Substitutions in a minibinder against a Gordonia AbiEii/AbiGii family protein

The target is a nucleotidyl transferase AbiEii/AbiGii toxin family protein from Gordonia, possibly a single domain of it.

Target sequence: MAYASEEAFRAGLKARLSAEARTSRFSRDELAQTVTLQLFLARLFRSPDADQWILTGGTALQFRAPTQARPTADADLATRLDAEHMQHSLRQAAHPGPGDFGEFDITITATRSPGLFAGRIRYNIAGQRFSDATLDLATHREMLLPPNQCELH

Starting binder sequence: ERSLLETLARIIFGPDAADKAFWFYAGGDSDDPESRAFPFRTEAEARRILGEELAERAIRLWREALR

In silico complex, binder last:
């Protein structure tokens, strides 16, 4: 069952998205994806594990150089957590806290590179999909040392 | 024309709320490695989560970035 305030939030968010897109150089889809990403990042960076995460890459530039920023559907995140704890941390952050509306569904997939994962977040508000976004995830790996001295690069 | 961050704040918080989007990227930032902020949080929420001193620094940086 959808809550009345959650439905009101969805309607308001969609209306404001449409209104802003009409006068923006950015497309409606680009803005929706970026809003989705920003709302998820807000939950992550207020979560108990916030100090384990760093926003990197092009998404970090949006906050440092806002006049040059472009919409993005993905974020680059790095963490001190290993792969198991990283997945737990993201799924825990996906749950709504006080004052949050909507739920995130998260899929995390290993890549061919050790310690690198791809994430997809899907934002649902009052039972309907709002938009989705992707995460590029770099986890901490225990460094493997060869029997001889390792390179320090 | 509006910046991306102002556009996002107007979508998330409403057309008159852009000056209330008090977020500062934490970690990896150039001048204050201990600073952390969440995008699109209110000033009250930033103060509650970051404490007064860090929140005031994040709010000042965010307001400069919106200009």

Every structure and every verdict on binding comes from a computed prediction of the interface, not from measurement.

1. The binder receives lysine in place of Thr7 and tyrosine in place of Leu8, both in helix 1. The predicted effect is to reduce binding relative to the starting design. Neither version docks reliably, so contacts cannot explain the difference, and the starting design stays.

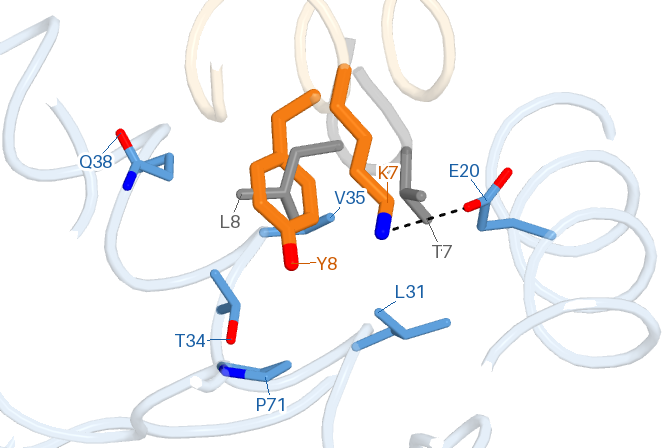
Lysine and tyrosine in place of Thr7 and Leu8, with old side chains gray, new ones orange, and target residues, including Leu31, Thr34 and Val35, blue. Throughout, dashed lines are the polar contacts of just the one model drawn; the discussion ignores those that don't recur across predictions.

2. With isoleucine in place of loop residue Arg2 and methionine in place of Arg10 in helix 1, the binder is predicted to underperform the starting design. Both substitutions trade positive charge for a nonpolar side chain, but the binder's placement remains too uncertain to suggest a cause. Neither is kept.

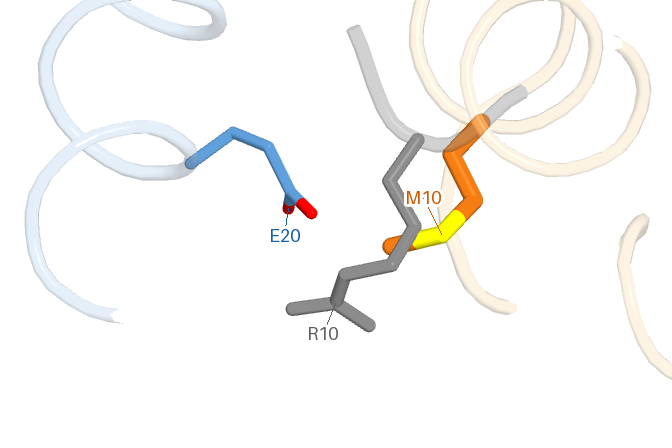
Methionine in place of Arg10, beside target Glu20.

3. Proline in place of loop residue Ala37, with phenylalanine in place of Glu64 in helix 4, is expected to favor complex formation. The binder now takes a definite position. Its Phe64 lies against target Gln38, Leu41, Phe45, Leu55 and Phe63, a mostly hydrophobic patch that plausibly suits an aromatic ring better than a carboxylate. Pro37 makes no lasting contact but could stiffen its loop, so neither substitution earns sole credit. Both enter the best design so far.

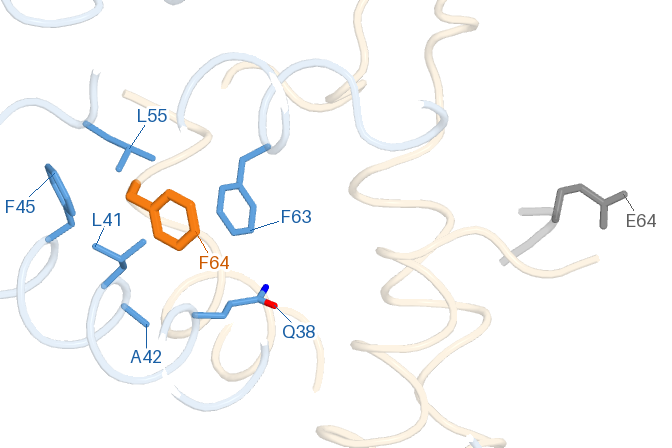
Phenylalanine in place of Glu64 near target Leu41, Phe45 and Phe63, with the old binder overlaid on the new pose.

4. This step puts threonine in place of Phe13 in helix 1 and glutamate in place of the terminal Arg67. The modelled effect is weaker binding than in the best design so far, and the docking becomes uncertain. Arg67 had hydrogen-bonded to the backbone of target Ala50 and rested against Asp51, which might repel a glutamate. Phe13 had no persistent target contact, though it may support the binder's fold.

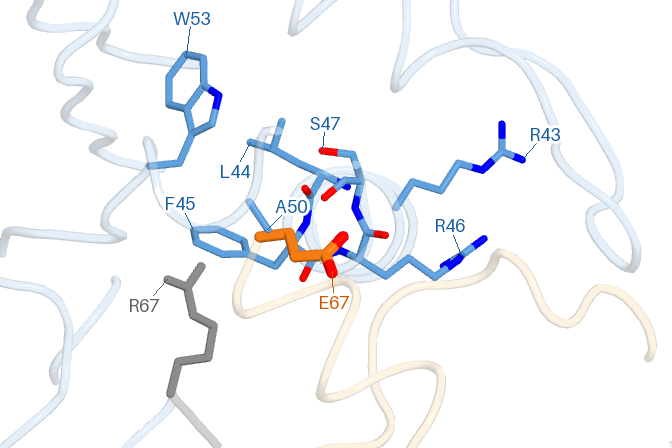
Glutamate in place of Arg67, overlaid on the earlier pose near target Arg46, Ser47 and Ala50.

5. With glutamine in place of Leu8 and valine in place of Phe64, the binder is predicted to fall behind the best design so far. No dependable pose remains. Leu8 had leaned on target Thr34 and Val35, where a polar amide may fit poorly, and valine probably fills less of the hydrophobic patch than Phe64 does. Either substitution could be responsible.

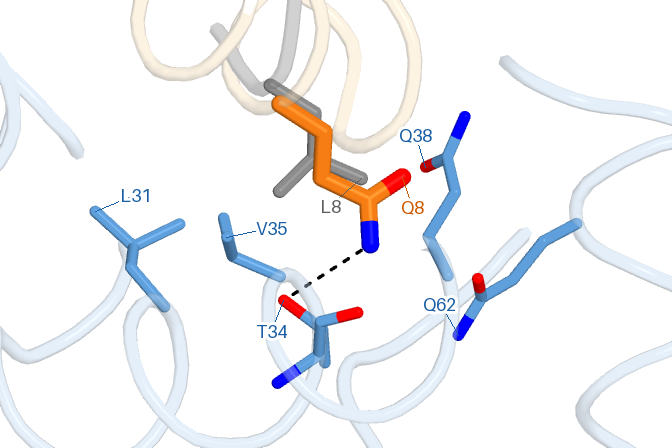
Glutamine in place of Leu8, near target Thr34, Val35 and Gln38.

6. Histidine in place of Leu8, with glutamate in place of Arg67, is expected to disfavor complex formation. The variant cannot be placed with confidence. Histidine brings a polar ring to leucine's site against target Thr34 and Val35, while glutamate again risks repulsion from target Asp51. The two effects cannot be separated.

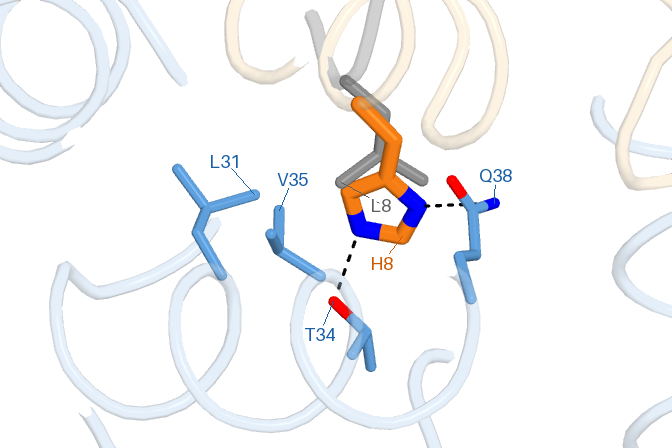
Histidine in place of Leu8, near target Leu31, Thr34 and Val35.

7. The binder takes leucine in place of Tyr25 in helix 2 and glutamate in place of Phe64. The computed effect is to reduce binding relative to the best design so far. The pose shifts, and position 25 trades a faint contact with target Pro66 for one with Gln38. Binder Ser3 replaces Leu5 against target Pro66, the Ile12 backbone hydrogen-bonds to target Arg16, and Phe24 meets target Arg46. Glu64 holds no contact, which suggests that these gains do not repay the loss of the ring from the hydrophobic patch.

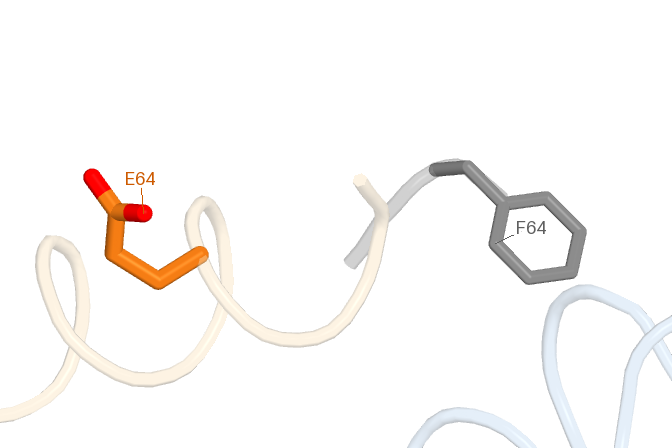
Glutamate in place of Phe64, with the old binder overlaid on the new pose and no target residue near enough to draw.

8. With tryptophan in place of Glu1 and aspartate in place of Phe38, both in loops, the binder is predicted to roughly match the best design so far. Position 1 exchanges a salt bridge with target Arg25 for packing against that residue, and position 38 loses its contact with target Phe63. Neither original contact seems essential, although a gain could be masking a loss. The substitutions are not kept.

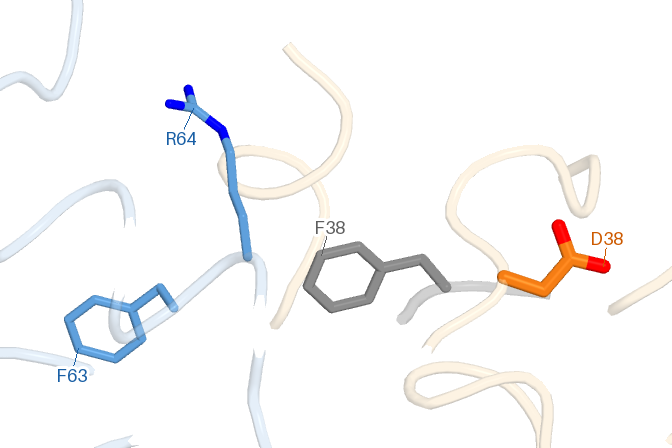
Aspartate in place of Phe38, near target Phe63 and Arg64.

9. Tryptophan in place of Ile11 in helix 1, with methionine in place of loop residue Leu66, is expected to strongly disfavor complex formation. The binder loses its defined position. Ile11 had nestled among target Leu17, Glu20, Leu31 and Val35, its backbone hydrogen-bonded to Arg16, whereas Leu66 had no regular partner on the target. The likelier cause is an indole too bulky for the isoleucine's site.

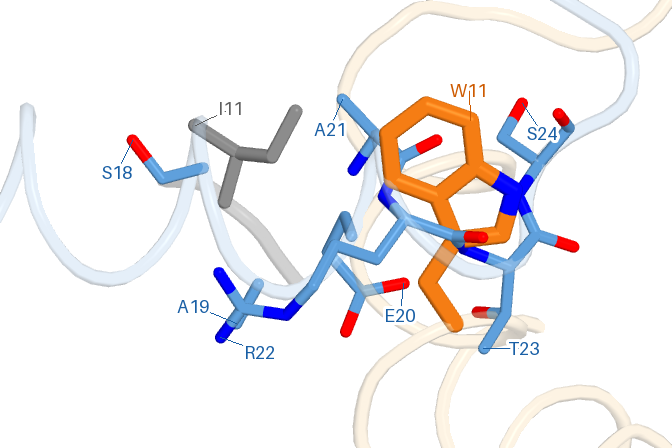
Tryptophan in place of Ile11, overlaid on the earlier pose near target Ala19, Glu20 and Thr23.

10. This step puts aspartate in place of Glu1 and lysine in place of Arg10. The predicted effect is weaker binding than in the best design so far, with no reliable docking. Glu1 had formed a salt bridge with target Arg25, and Arg10 had both packed against and salt-bridged to target Glu20. Since the charges are preserved, reach and shape probably matter: aspartate is shorter, and lysine lacks arginine's flat guanidinium group.

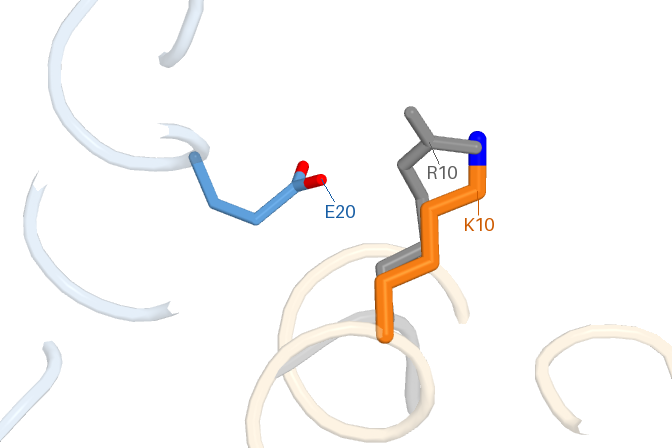
Lysine in place of Arg10, beside target Glu20.

11. With alanine in place of Ile12 in helix 1 and arginine in place of Phe38, the binder is predicted to fall far below the best design so far. Its placement becomes uncertain. Ile12 had only grazed target Leu13, Arg16, Val35 and Gln38, and Phe38's contact with target Phe63 seemed dispensable in step 8, so lost contacts hardly explain so large a drop. Alanine may leave a cavity, or arginine may be repelled by target Arg64.

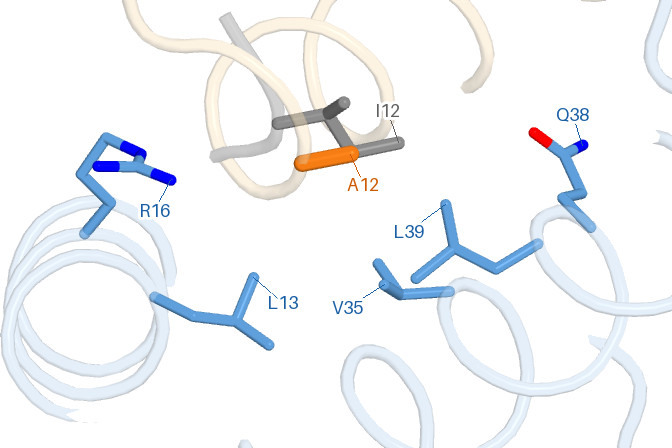
Alanine in place of Ile12, near target Leu13, Arg16, Val35 and Gln38.

12. Proline in place of Leu8, with lysine in place of Arg10, is expected to hinder complex formation severely. No trustworthy pose emerges. Proline removes the leucine that met target Thr34 and Val35 and, lacking a backbone amide hydrogen, probably distorts helix 1. Lysine may also weaken the pairing with target Glu20.

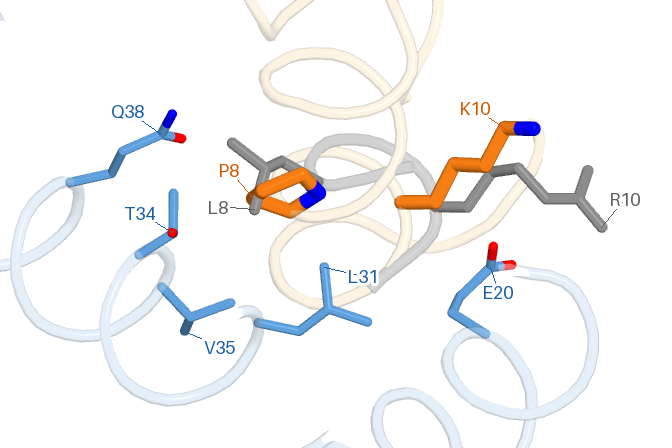
Proline and lysine in place of Leu8 and Arg10, near target Glu20, Thr34 and Val35.

13. The binder receives glutamine in place of Leu4 in helix 1 and isoleucine in place of Leu61 in helix 4. The modelled effect is a large loss of binding relative to the best design so far, and the docking is unresolved. Leu4 had sat among target Phe26, Ala69, Arg70 and Pro71, largely nonpolar surroundings that probably suit an amide poorly. Leu61 had touched target Gln38, and isoleucine's different branching may add to the cost.

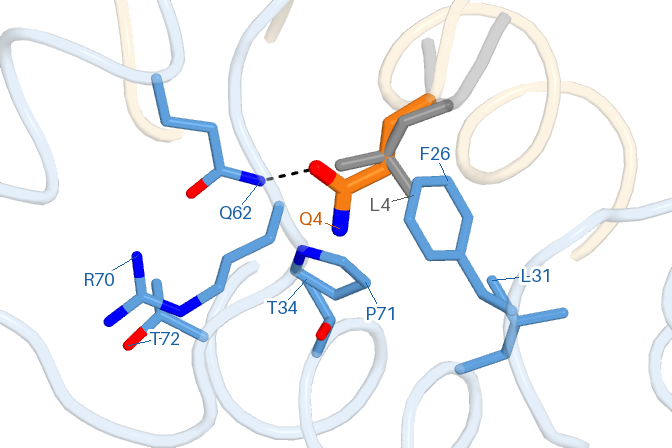
Glutamine in place of Leu4, near target Phe26, Arg70 and Pro71.

14. With methionine in place of Glu1 and glutamate in place of Phe64, the binder is predicted to underperform the best design so far. It has no settled pose, and lacks both the charge that paired with target Arg25 and the ring that met target Leu41, Phe45 and their neighbors. Position 1 tolerated an uncharged residue in step 8, so suspicion falls mainly on Glu64.

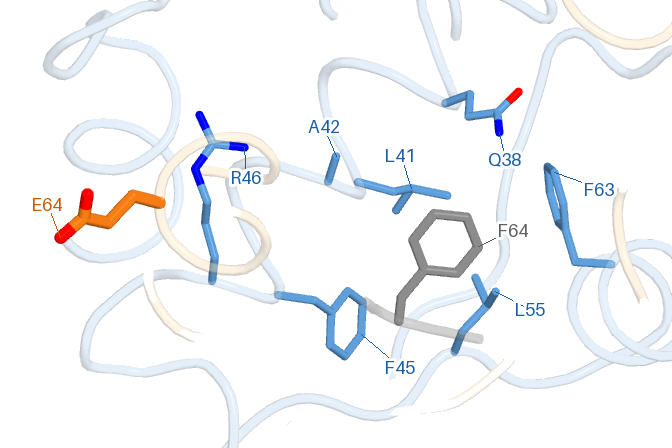
Glutamate in place of Phe64, overlaid on the earlier pose near target Leu41, Phe45 and Phe63.

15. Tyrosine in place of Ile11, with isoleucine in place of Arg57 in helix 4, is expected to strongly disfavor complex formation. The variant finds no convincing position. Arg57 had merely brushed target Met1, so the more plausible cause, as in step 9, is a large aromatic group crowding the site formed by target Leu17, Leu31 and Val35.

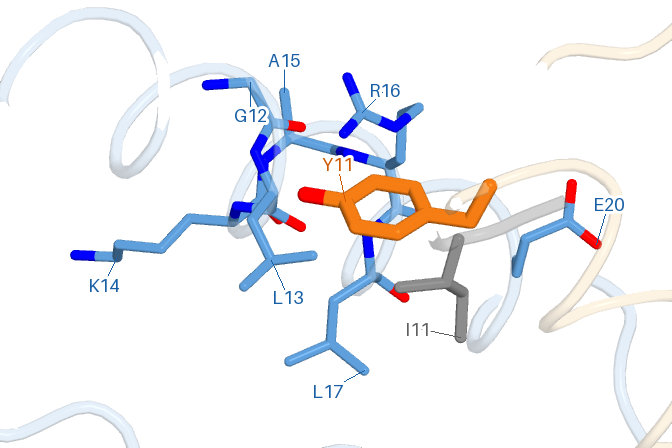
Tyrosine in place of Ile11, overlaid on the earlier pose near target Arg16, Leu17 and Glu20.

16. This step puts threonine in place of Ile11 and leucine in place of Ile12. The computed effect is to reduce binding relative to the best design so far, leaving the pose in doubt. Threonine branches like isoleucine but is smaller and polar, so it may cover target Leu17, Leu31 and Val35 less well. Leucine could also disturb position 12's light contacts around target Leu13 and Gln38.

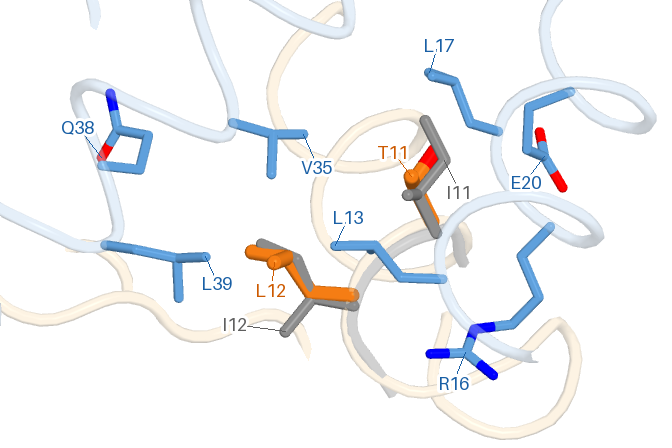
Threonine and leucine in place of Ile11 and Ile12, near target Leu13, Leu17 and Val35.

17. With valine in place of Pro37 and alanine in place of Leu61, the binder is predicted to bind about as well as the best design so far. It adopts a different pose, in which Val37 skims target Phe63, where proline had no stable contact, and position 61 no longer meets target Gln38. Neither Pro37 nor Leu61 seems indispensable, though the changed pose clouds the comparison. The variant is set aside.

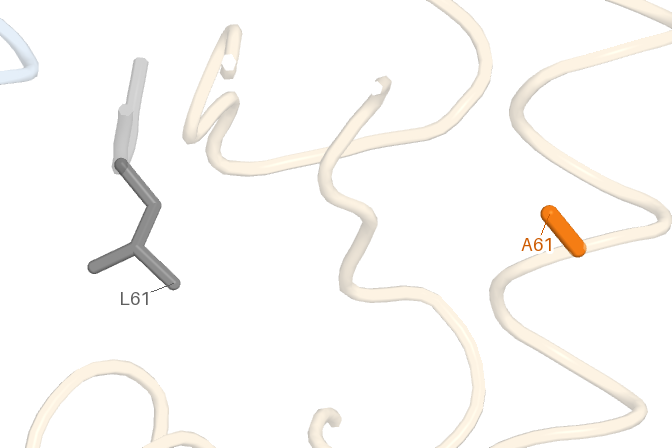
Alanine in place of Leu61, with the old binder overlaid on the new pose and no target residue near enough to draw.

18. Isoleucine in place of Ala21 in helix 2, with serine in place of loop residue Glu34, is expected to favor complex formation. The pose shifts. Position 21 has no sustained target contact before or after, while Ser34, unlike the glutamate, lightly touches target Arg64, Ala65, Pro66 and Thr67. Such faint contacts do not explain the gain, which may come from changes within the binder. Both substitutions join the best design so far.

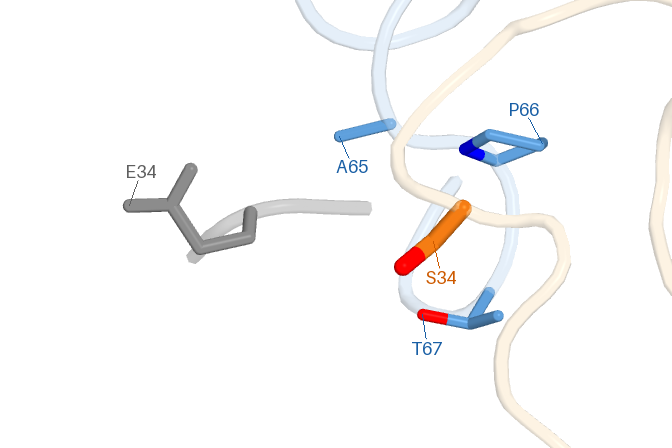
Serine in place of Glu34 near target Ala65, Pro66 and Thr67, with the old binder overlaid on the new pose.

19. The binder takes phenylalanine in place of Leu5 in helix 1 and histidine in place of Leu61. The predicted effect is a large improvement in binding over the best design so far. Leu5 had met target Phe63 and Pro66, whereas Phe5 lies against Gln62, Phe63 and Ala69. His61 retains leucine's packing against target Gln38, adds a hydrogen bond to it and reaches Leu39. Elsewhere, binder Phe38 regains target Phe63 and Phe64 regains target Gln38, while Leu8 loses target Val35 and Ile12 loses target Leu39. Aromatic packing and the new hydrogen bond may both contribute, and both substitutions are kept.

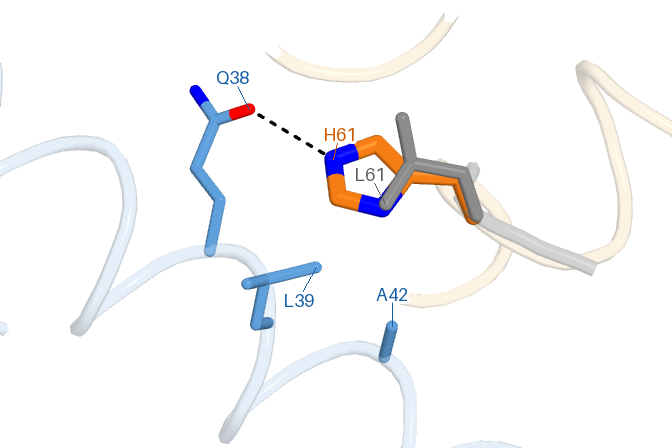
Histidine in place of Leu61, near target Gln38, Leu39 and Ala42.

The best design overall is that of step 19, which carries the new residues Phe5, Ile21, Ser34, Pro37, His61 and Phe64. Its interface is modelled with confidence, and it is predicted to bind far better than the starting design.

Final binder sequence: ERSLFETLARIIFGPDAADKIFWFYAGGDSDDPSSRPFPFRTEAEARRILGEELAERAIRHWRFALR

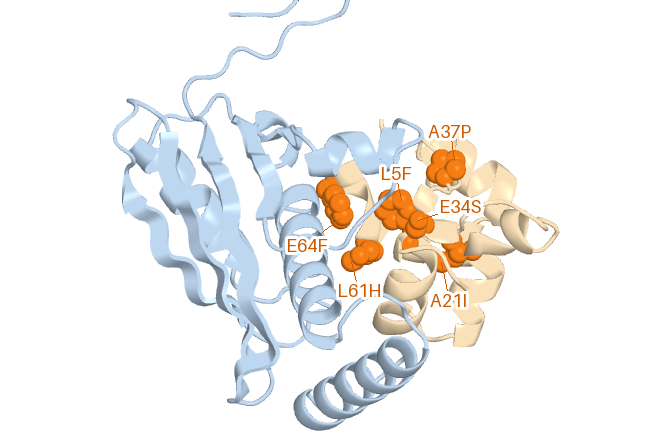
The final complex, with the target pale blue, the binder pale orange and side chains that differ from the start as orange spheres.

The predictions favor a largely hydrophobic interface carried by binder helices 1 and 4, although substitutions came in pairs and each single preference is an inference. On helix 1, they favor leucine at position 4 against target Phe26 and Pro71, phenylalanine at 5 against target Phe63, leucine at 8 against target Thr34, and isoleucines at 11 and 12 around target Val35. On helix 4, they favor an aromatic ring at 64 in the patch formed by target Leu41, Phe45, Leu55 and Phe63, and a side chain at 61 that can both pack against and hydrogen-bond to target Gln38.

Polar contacts complete the modelled interface. Binder Arg10 pairs with target Glu20, and the seemingly more tolerant position 1 pairs with target Arg25. Binder Arg60 forms a salt bridge with target Asp100 and Trp62 hydrogen-bonds to target Gln38, though neither position was varied.

The predictions disfavor designs with polar residues at binder positions 4, 8 or 11, proline at 8, bulky aromatics at 11, lysine at 10, valine or glutamate at 64, glutamate at 67, or alanine at 12 combined with arginine at 38.